Mutating a nanobody against a Streptomyces DUF7660 family protein

A tryptophan on a helix of the target, a DUF7660 family protein from Streptomyces, was the landmark of this site, with three of the starting nanobody's aromatic rings gathered against it. All structures and outcomes here were computed predictions of the interface, with nothing measured.

Target sequence: MSSPLRADESIAGQEAFVAFLTRLTEDYRQRGEEWESPTLEQFLEALAAWVADAGPSWYERYQGETLPPGGNWTYFAQALMAATLYE

Starting nanobody: QVQLQESGGGLVQAGGSLRLSCTTSGLTSKIKVMSWFRQAPGEEREFVGAIIIAYGFLDYADSVKGRFTISRDNAKNTFYLQMNSLKTEDTAVYYCAAGGFRDYRDPSSVDYWGQGTQVTVSS

The predicted pose of the binder on its target:
Amino acid sequence: MSSPLRADESIAGQEAFVAFLTRLTEDYRQRGEEWESPTLEQFLEALAAWVADAGPSWYERYQGETLPPGGNWTYFAQALMAATLYE
Amino acid sequence: QVQLQESGGGLVQAGGSLRLSCTTSGLTSKIKVMSWFRQAPGEEREFVGAIIIAYGFLDYADSVKGRFTISRDNAKNTFYLQMNSLKTEDTAVYYCAAGGFRDYRDPSSVDYWGQGTQVTVSS
């Protein structure tokens, strides 16, 4: 199964973001027990931790620009995917 | 008991190519990232590149981007570093590494190291 999001992928709008969520949902159905934090509580905690710690640096590395103050669809997708890995 | 064993190091002329291999055993689900680091004499270990196993993401240090390629052969439990357009500045001991996703570019976050293989690039 291919990755729900490529490292340098941009998500330009709502339709693309919904498509991403569909791929992430399918990843959970196929590999959910391999997610670092498969429960909702654990996933939300990992999401918050990644956003607070690593997120802006990751965004800058792969998008080549500073994260906008309000975020964007791309960053939101990156955060959701990173939460599957982040402990 | 995770074990990592590098091979393929050696002497090569500048502009040449070399392929390093890392044979792995005992990997657990806690290992999210396989990476290569290098250390020149008198320097700290420096991140070279990584693969994030679950998604196949590749990440490279700026100094090697475009010249080095990471790949994996799951059937052989082997992790590769293809080094092209080698420069004398690439001379170092190269280490295979394994660990989690958090701070994987930082050598202090690595859980397991190989023994290292010497790469020497002559002009």

Numbering runs sequentially along each chain rather than following an antibody scheme. The tryptophan was target W58, contacted by nanobody F57 in CDR2 and F101 and Y104 in CDR3. Nanobody I52, Y55 and F101 shared target L85, while K30 and K32 in CDR1 formed salt bridges with target E36. This was the first working design, and each variant was compared with the working design of the moment.

A54S, in CDR2, ranked worse. The alanine had only grazed target R31 and L85, and with serine the nanobody could not be placed reliably. So little contact does not explain the drop.

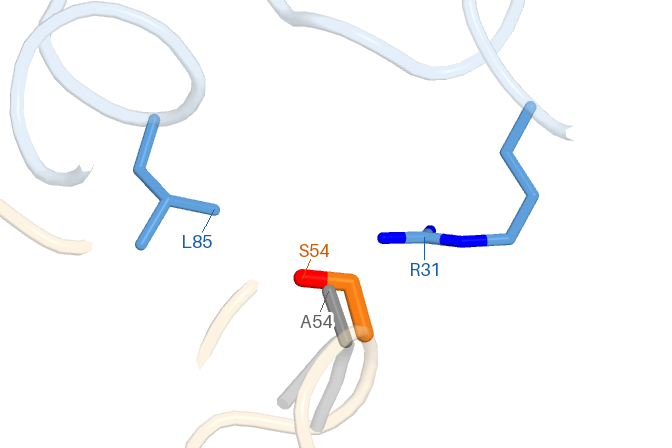
A54S beside target R31 and L85, with the old side chain gray, the new one orange and target residues blue. Throughout, dashed lines are the polar contacts of just the one model drawn; a bond that most other predictions lack is treated as absent in the text.

Y55I in CDR2 together with Y104R in CDR3 ranked far worse. Y55 had rested on target S3, P4, M81 and L85 and hydrogen bonded to R31 and T84, while Y104 had leaned on W58. No dependable complex emerged. Losing two rings was a plausible cause, but the blame could not be divided.

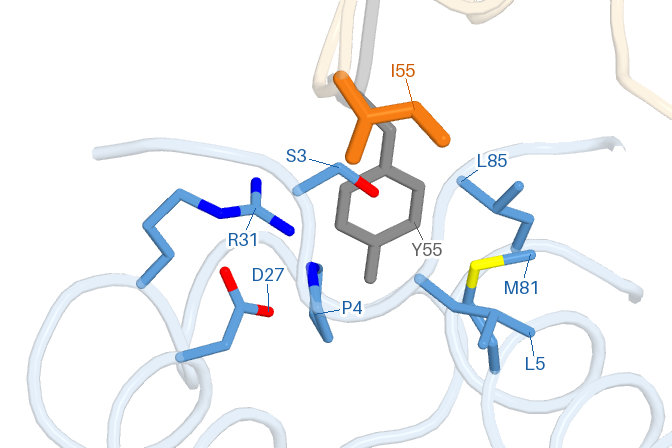
Y55I, laid onto the earlier design's pose, with target S3, P4, L5, D27, R31, M81 and L85.

S29K in CDR1 with G100K in CDR3 ranked better. Neither original residue had a lasting contact, whereas K29 lay against target E34 and K100 against E87. Lysines probably suited these acidic surroundings, although neither formed a salt bridge in this model. The pair entered the working design, with their separate contributions unknown.

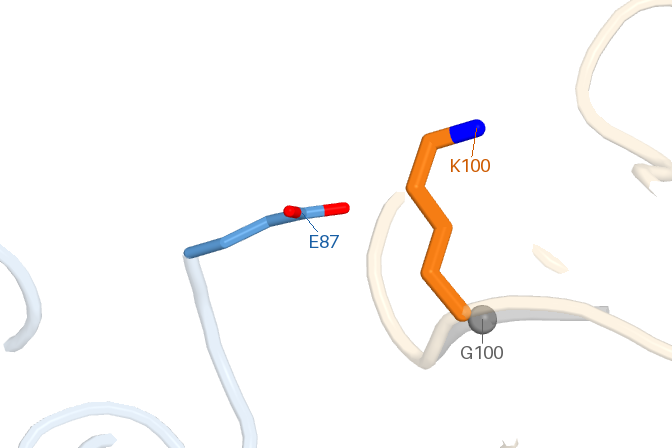
G100K next to target E87.

R102K, in CDR3, ranked about the same. Lysine kept the arginine's salt bridge to target D53 and its contact with Y86, but lost the hydrogen bond to Y86, which therefore seemed dispensable. R102 stayed.

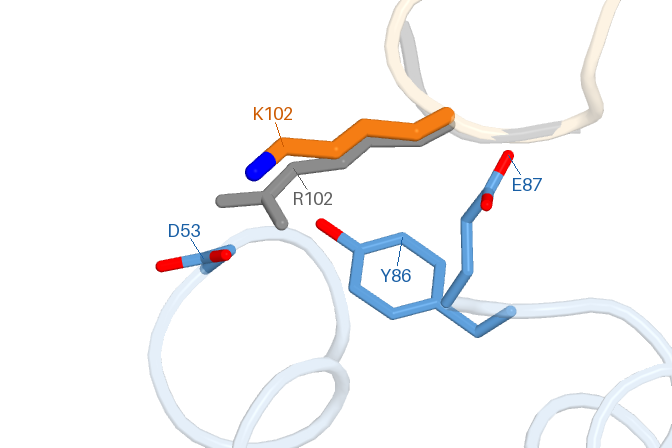
R102K with target D53, Y86 and E87.

The design carrying Y104D ranked worse. It traded the ring's contact with target W58 for a salt bridge to R61. Elsewhere, nanobody K100 gained a salt bridge and R102 lost one, K32 lost a hydrogen bond, and K32 replaced I52 against target L85. The new charge pairs apparently did not make up for the aromatic packing and other losses.

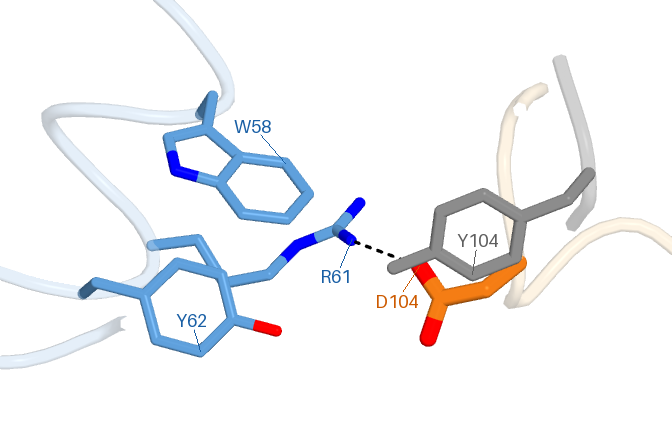
Y104D with target W58, R61 and Y62.

A54Q left the ranking essentially unchanged. Glutamine reached further than alanine, resting on target L85 and hydrogen bonding to T84, with a backbone hydrogen bond to R31. However, nanobody K32 lost its salt bridge to E36 and Y55 its bond to R31. Gains and losses may have cancelled, and alanine was retained.

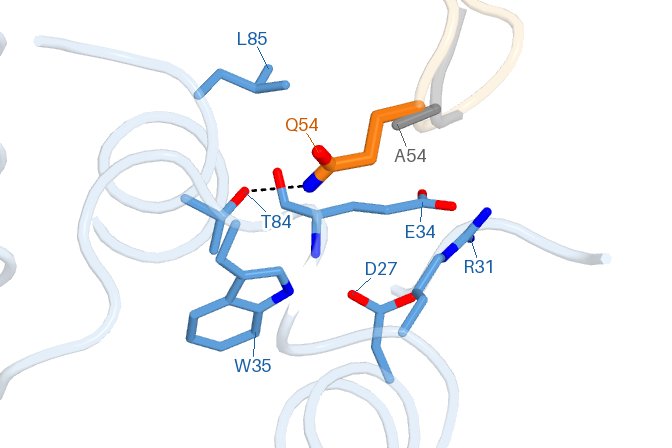
A54Q among target D27, R31, E34, W35, T84 and L85.

With R105P in CDR3, the design ranked worse and its placement became uncertain. The arginine had lain against target R61 despite their like charges. Proline removed that repulsion, but it also removed the long side chain and constrained the backbone, either of which could have cost more.

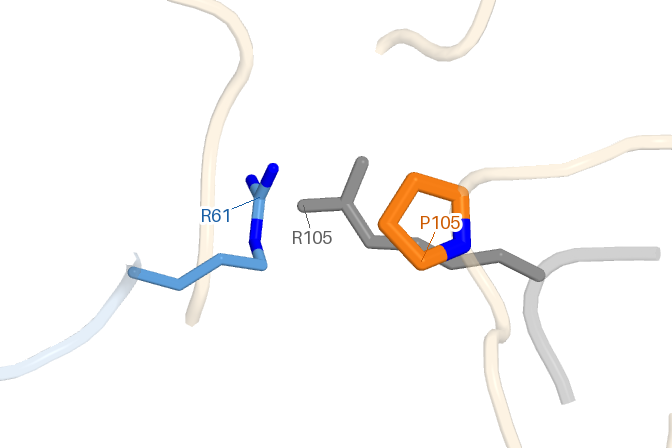
R105P near target R61.

Reverting K29S while adding L58T in CDR2 ranked about level. Position 29 lost its contact with target E34, and nanobody R105 no longer rested on R61. Where leucine had just brushed target Y62, T58 made a backbone hydrogen bond to it, which needs no particular side chain. Either K29 mattered little or the changes offset each other, and neither was kept.

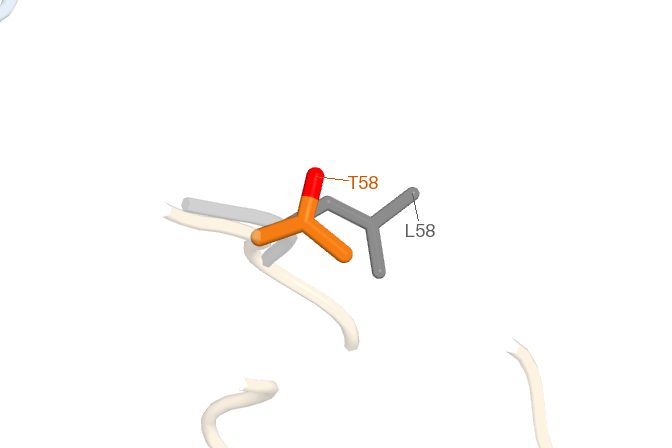
L58T, with no target residue near enough to be drawn.

L58F combined with R102F ranked far worse, with no trustworthy binding geometry. L58 had hardly met target Y62, but R102 had engaged both D53 and Y86. Phenylalanine cannot form a salt bridge, making position 102 a reasonable suspect, though the added bulk at 58 could also have been responsible.

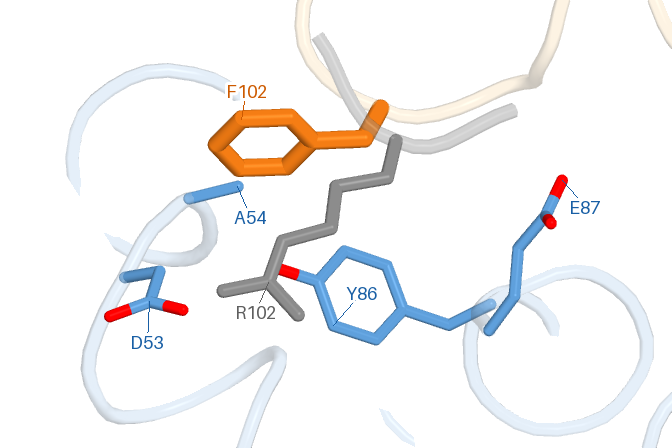
R102F with target D53, A54, Y86 and E87.

I52A, in CDR2, ranked far worse. The isoleucine's one clear contact had been target L85, yet shortening it left the complex without a settled arrangement. Its branched, nonpolar side chain may also have supported the surrounding loops.

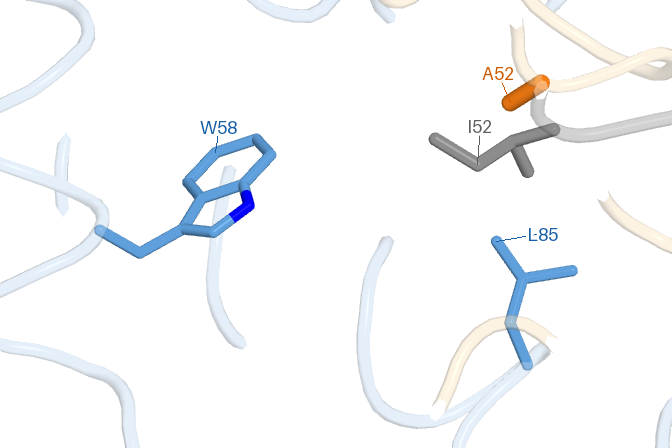
I52A beside target W58 and L85.

F57I ranked far better. Phenylalanine had contacted target L5, R6, A7, W58 and M81. Isoleucine kept the last three, gave up L5 and R6, and reached Y62, while nanobody R102 lost its hydrogen bond to Y86. A smaller hydrophobe may have fitted more comfortably between the target's N-terminal loop and its helices, though the contacts alone did not account for so large a gain. I57 joined the working design.

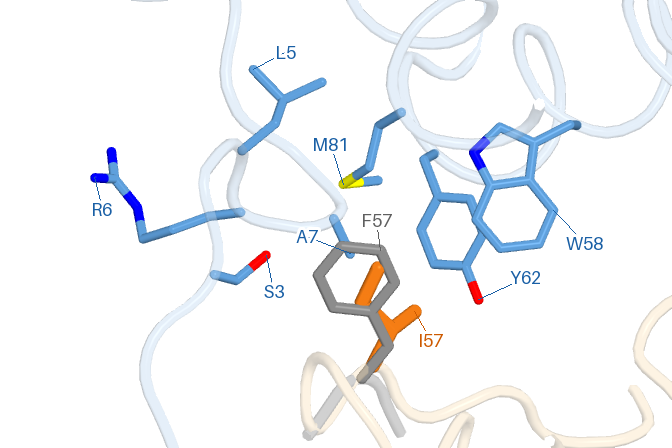
F57I among target S3, L5, R6, A7, W58, Y62 and M81.

A54H ranked better. Where alanine had scarcely reached the target, histidine hydrogen bonded to D27, R31 and E34 and packed against all three plus L85, with a backbone bond to R31 as well. Nanobody Y55 gave up hydrogen bonds to D27 and R31, and I52 eased off L85. An imidazole can both donate and accept hydrogen bonds, which probably suited this mix of charges. Serine was likely too short for the job, and glutamine had not engaged the acids. H54 was carried forward.

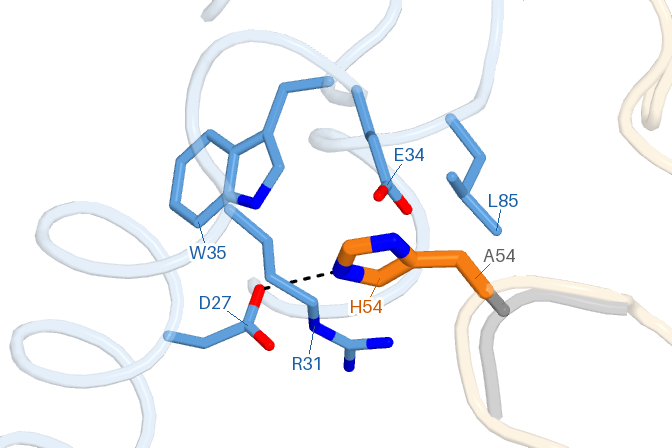
A54H with target D27, R31, E34, W35 and L85.

I52E ranked far worse. By then isoleucine only skimmed target W58 and L85, and glutamate actually made clearer contact with L85. But nanobody I57 lost target A7, and D103 came near the like-charged D53, although R102 regained its bond to Y86. A carboxylate in these nonpolar surroundings was probably costly. Together with the alanine result, this suggested a need for hydrophobic bulk.

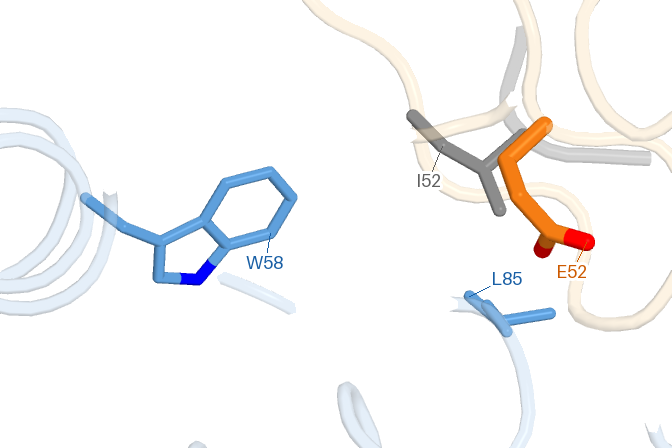
I52E beside target W58 and L85.

The design with Y55R ranked far worse. Arginine preserved the contacts with target S3, P4, L85 and T84 and added a salt bridge to D27, but it lost M81 and brought positive charge close to R31. Nanobody H54 also lost its hold on D27 and its backbone bond to R31. Arginine thus seemed to compete with its neighbor while covering the nonpolar surface less well than tyrosine.

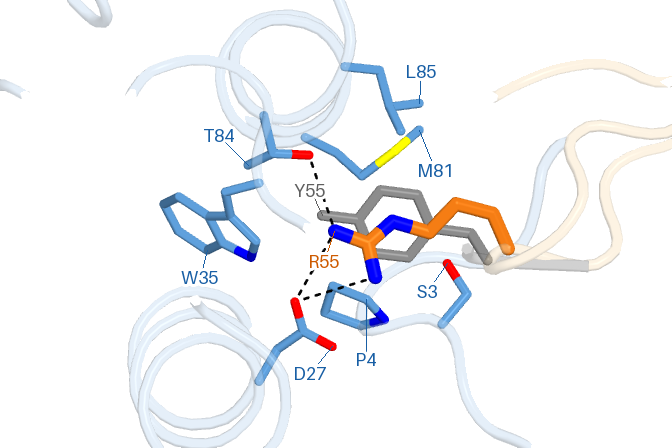
Y55R with target S3, P4, D27, W35, M81, T84 and L85.

F101Y ranked worse. The ring still met target A82, L85 and Y86 but no longer W58. Nanobody I57 also lost A7, while I52 regained L85. The added hydroxyl found no hydrogen bond with the target and may have displaced the ring within this hydrophobic patch.

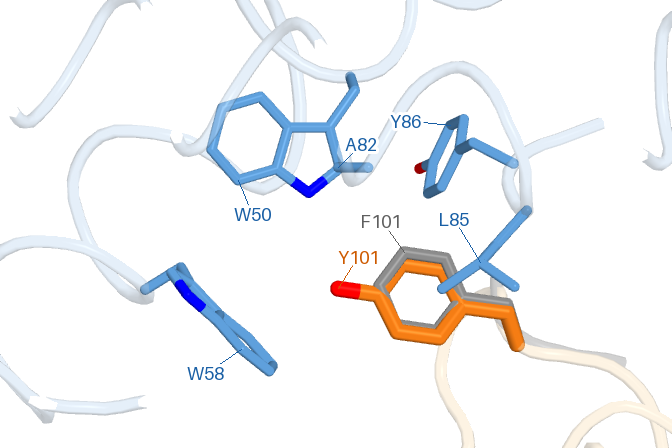
F101Y among target W50, W58, A82, L85 and Y86.

H54R ranked worse. Arginine formed salt bridges with target D27 and E34, hydrogen bonded to the backbone of R31 and still lay against R31 and L85. However, it lost histidine's packing on both acids and put its charge beside R31. A compact, largely neutral ring apparently served this cluster better.

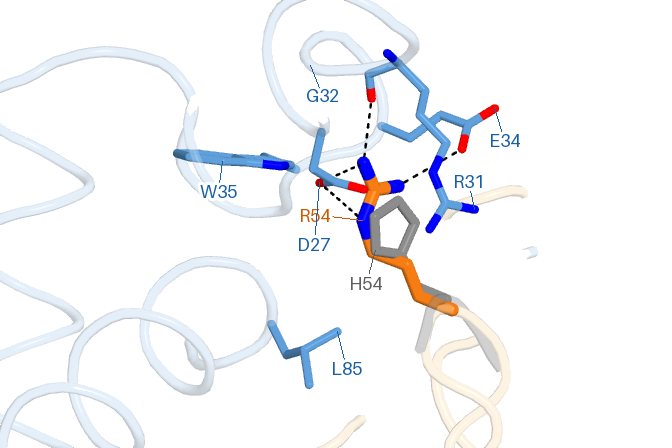
H54R with target D27, R31, G32, E34, W35 and L85.

The best design overall carried S29K, A54H, F57I and G100K. It ranked far better than the start, and its interface was predicted with confidence.

Final nanobody: QVQLQESGGGLVQAGGSLRLSCTTSGLTKKIKVMSWFRQAPGEEREFVGAIIIHYGILDYADSVKGRFTISRDNAKNTFYLQMNSLKTEDTAVYYCAAGKFRDYRDPSSVDYWGQGTQVTVSS

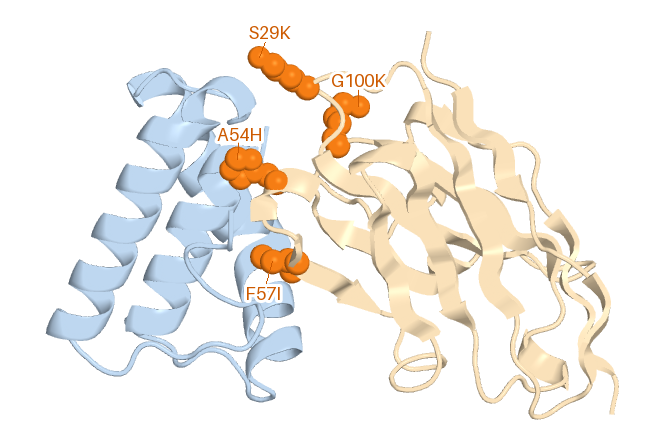
The final complex, with the target pale blue, the nanobody pale orange and side chains that differ from the start as orange spheres.

The predictions favored a hydrophobic center over target W58, M81, A82, L85 and Y86, built from nanobody I52, Y55, I57, F101 and Y104. That meant isoleucine at 52 and 57, tyrosine at 55 and 104, and phenylalanine without a hydroxyl at 101. Beside this center, histidine at 54 best matched target D27, R31 and E34. The acidic rim was served by K30 and K32 at target E36, by either arginine or lysine at 102 facing D53, and by K29 and K100, whose benefit was seen only as a pair. The models argued against shrinking I52, putting proline at 105, and introducing charge at 52, 54, 55 or 104, even where it bought a new salt bridge.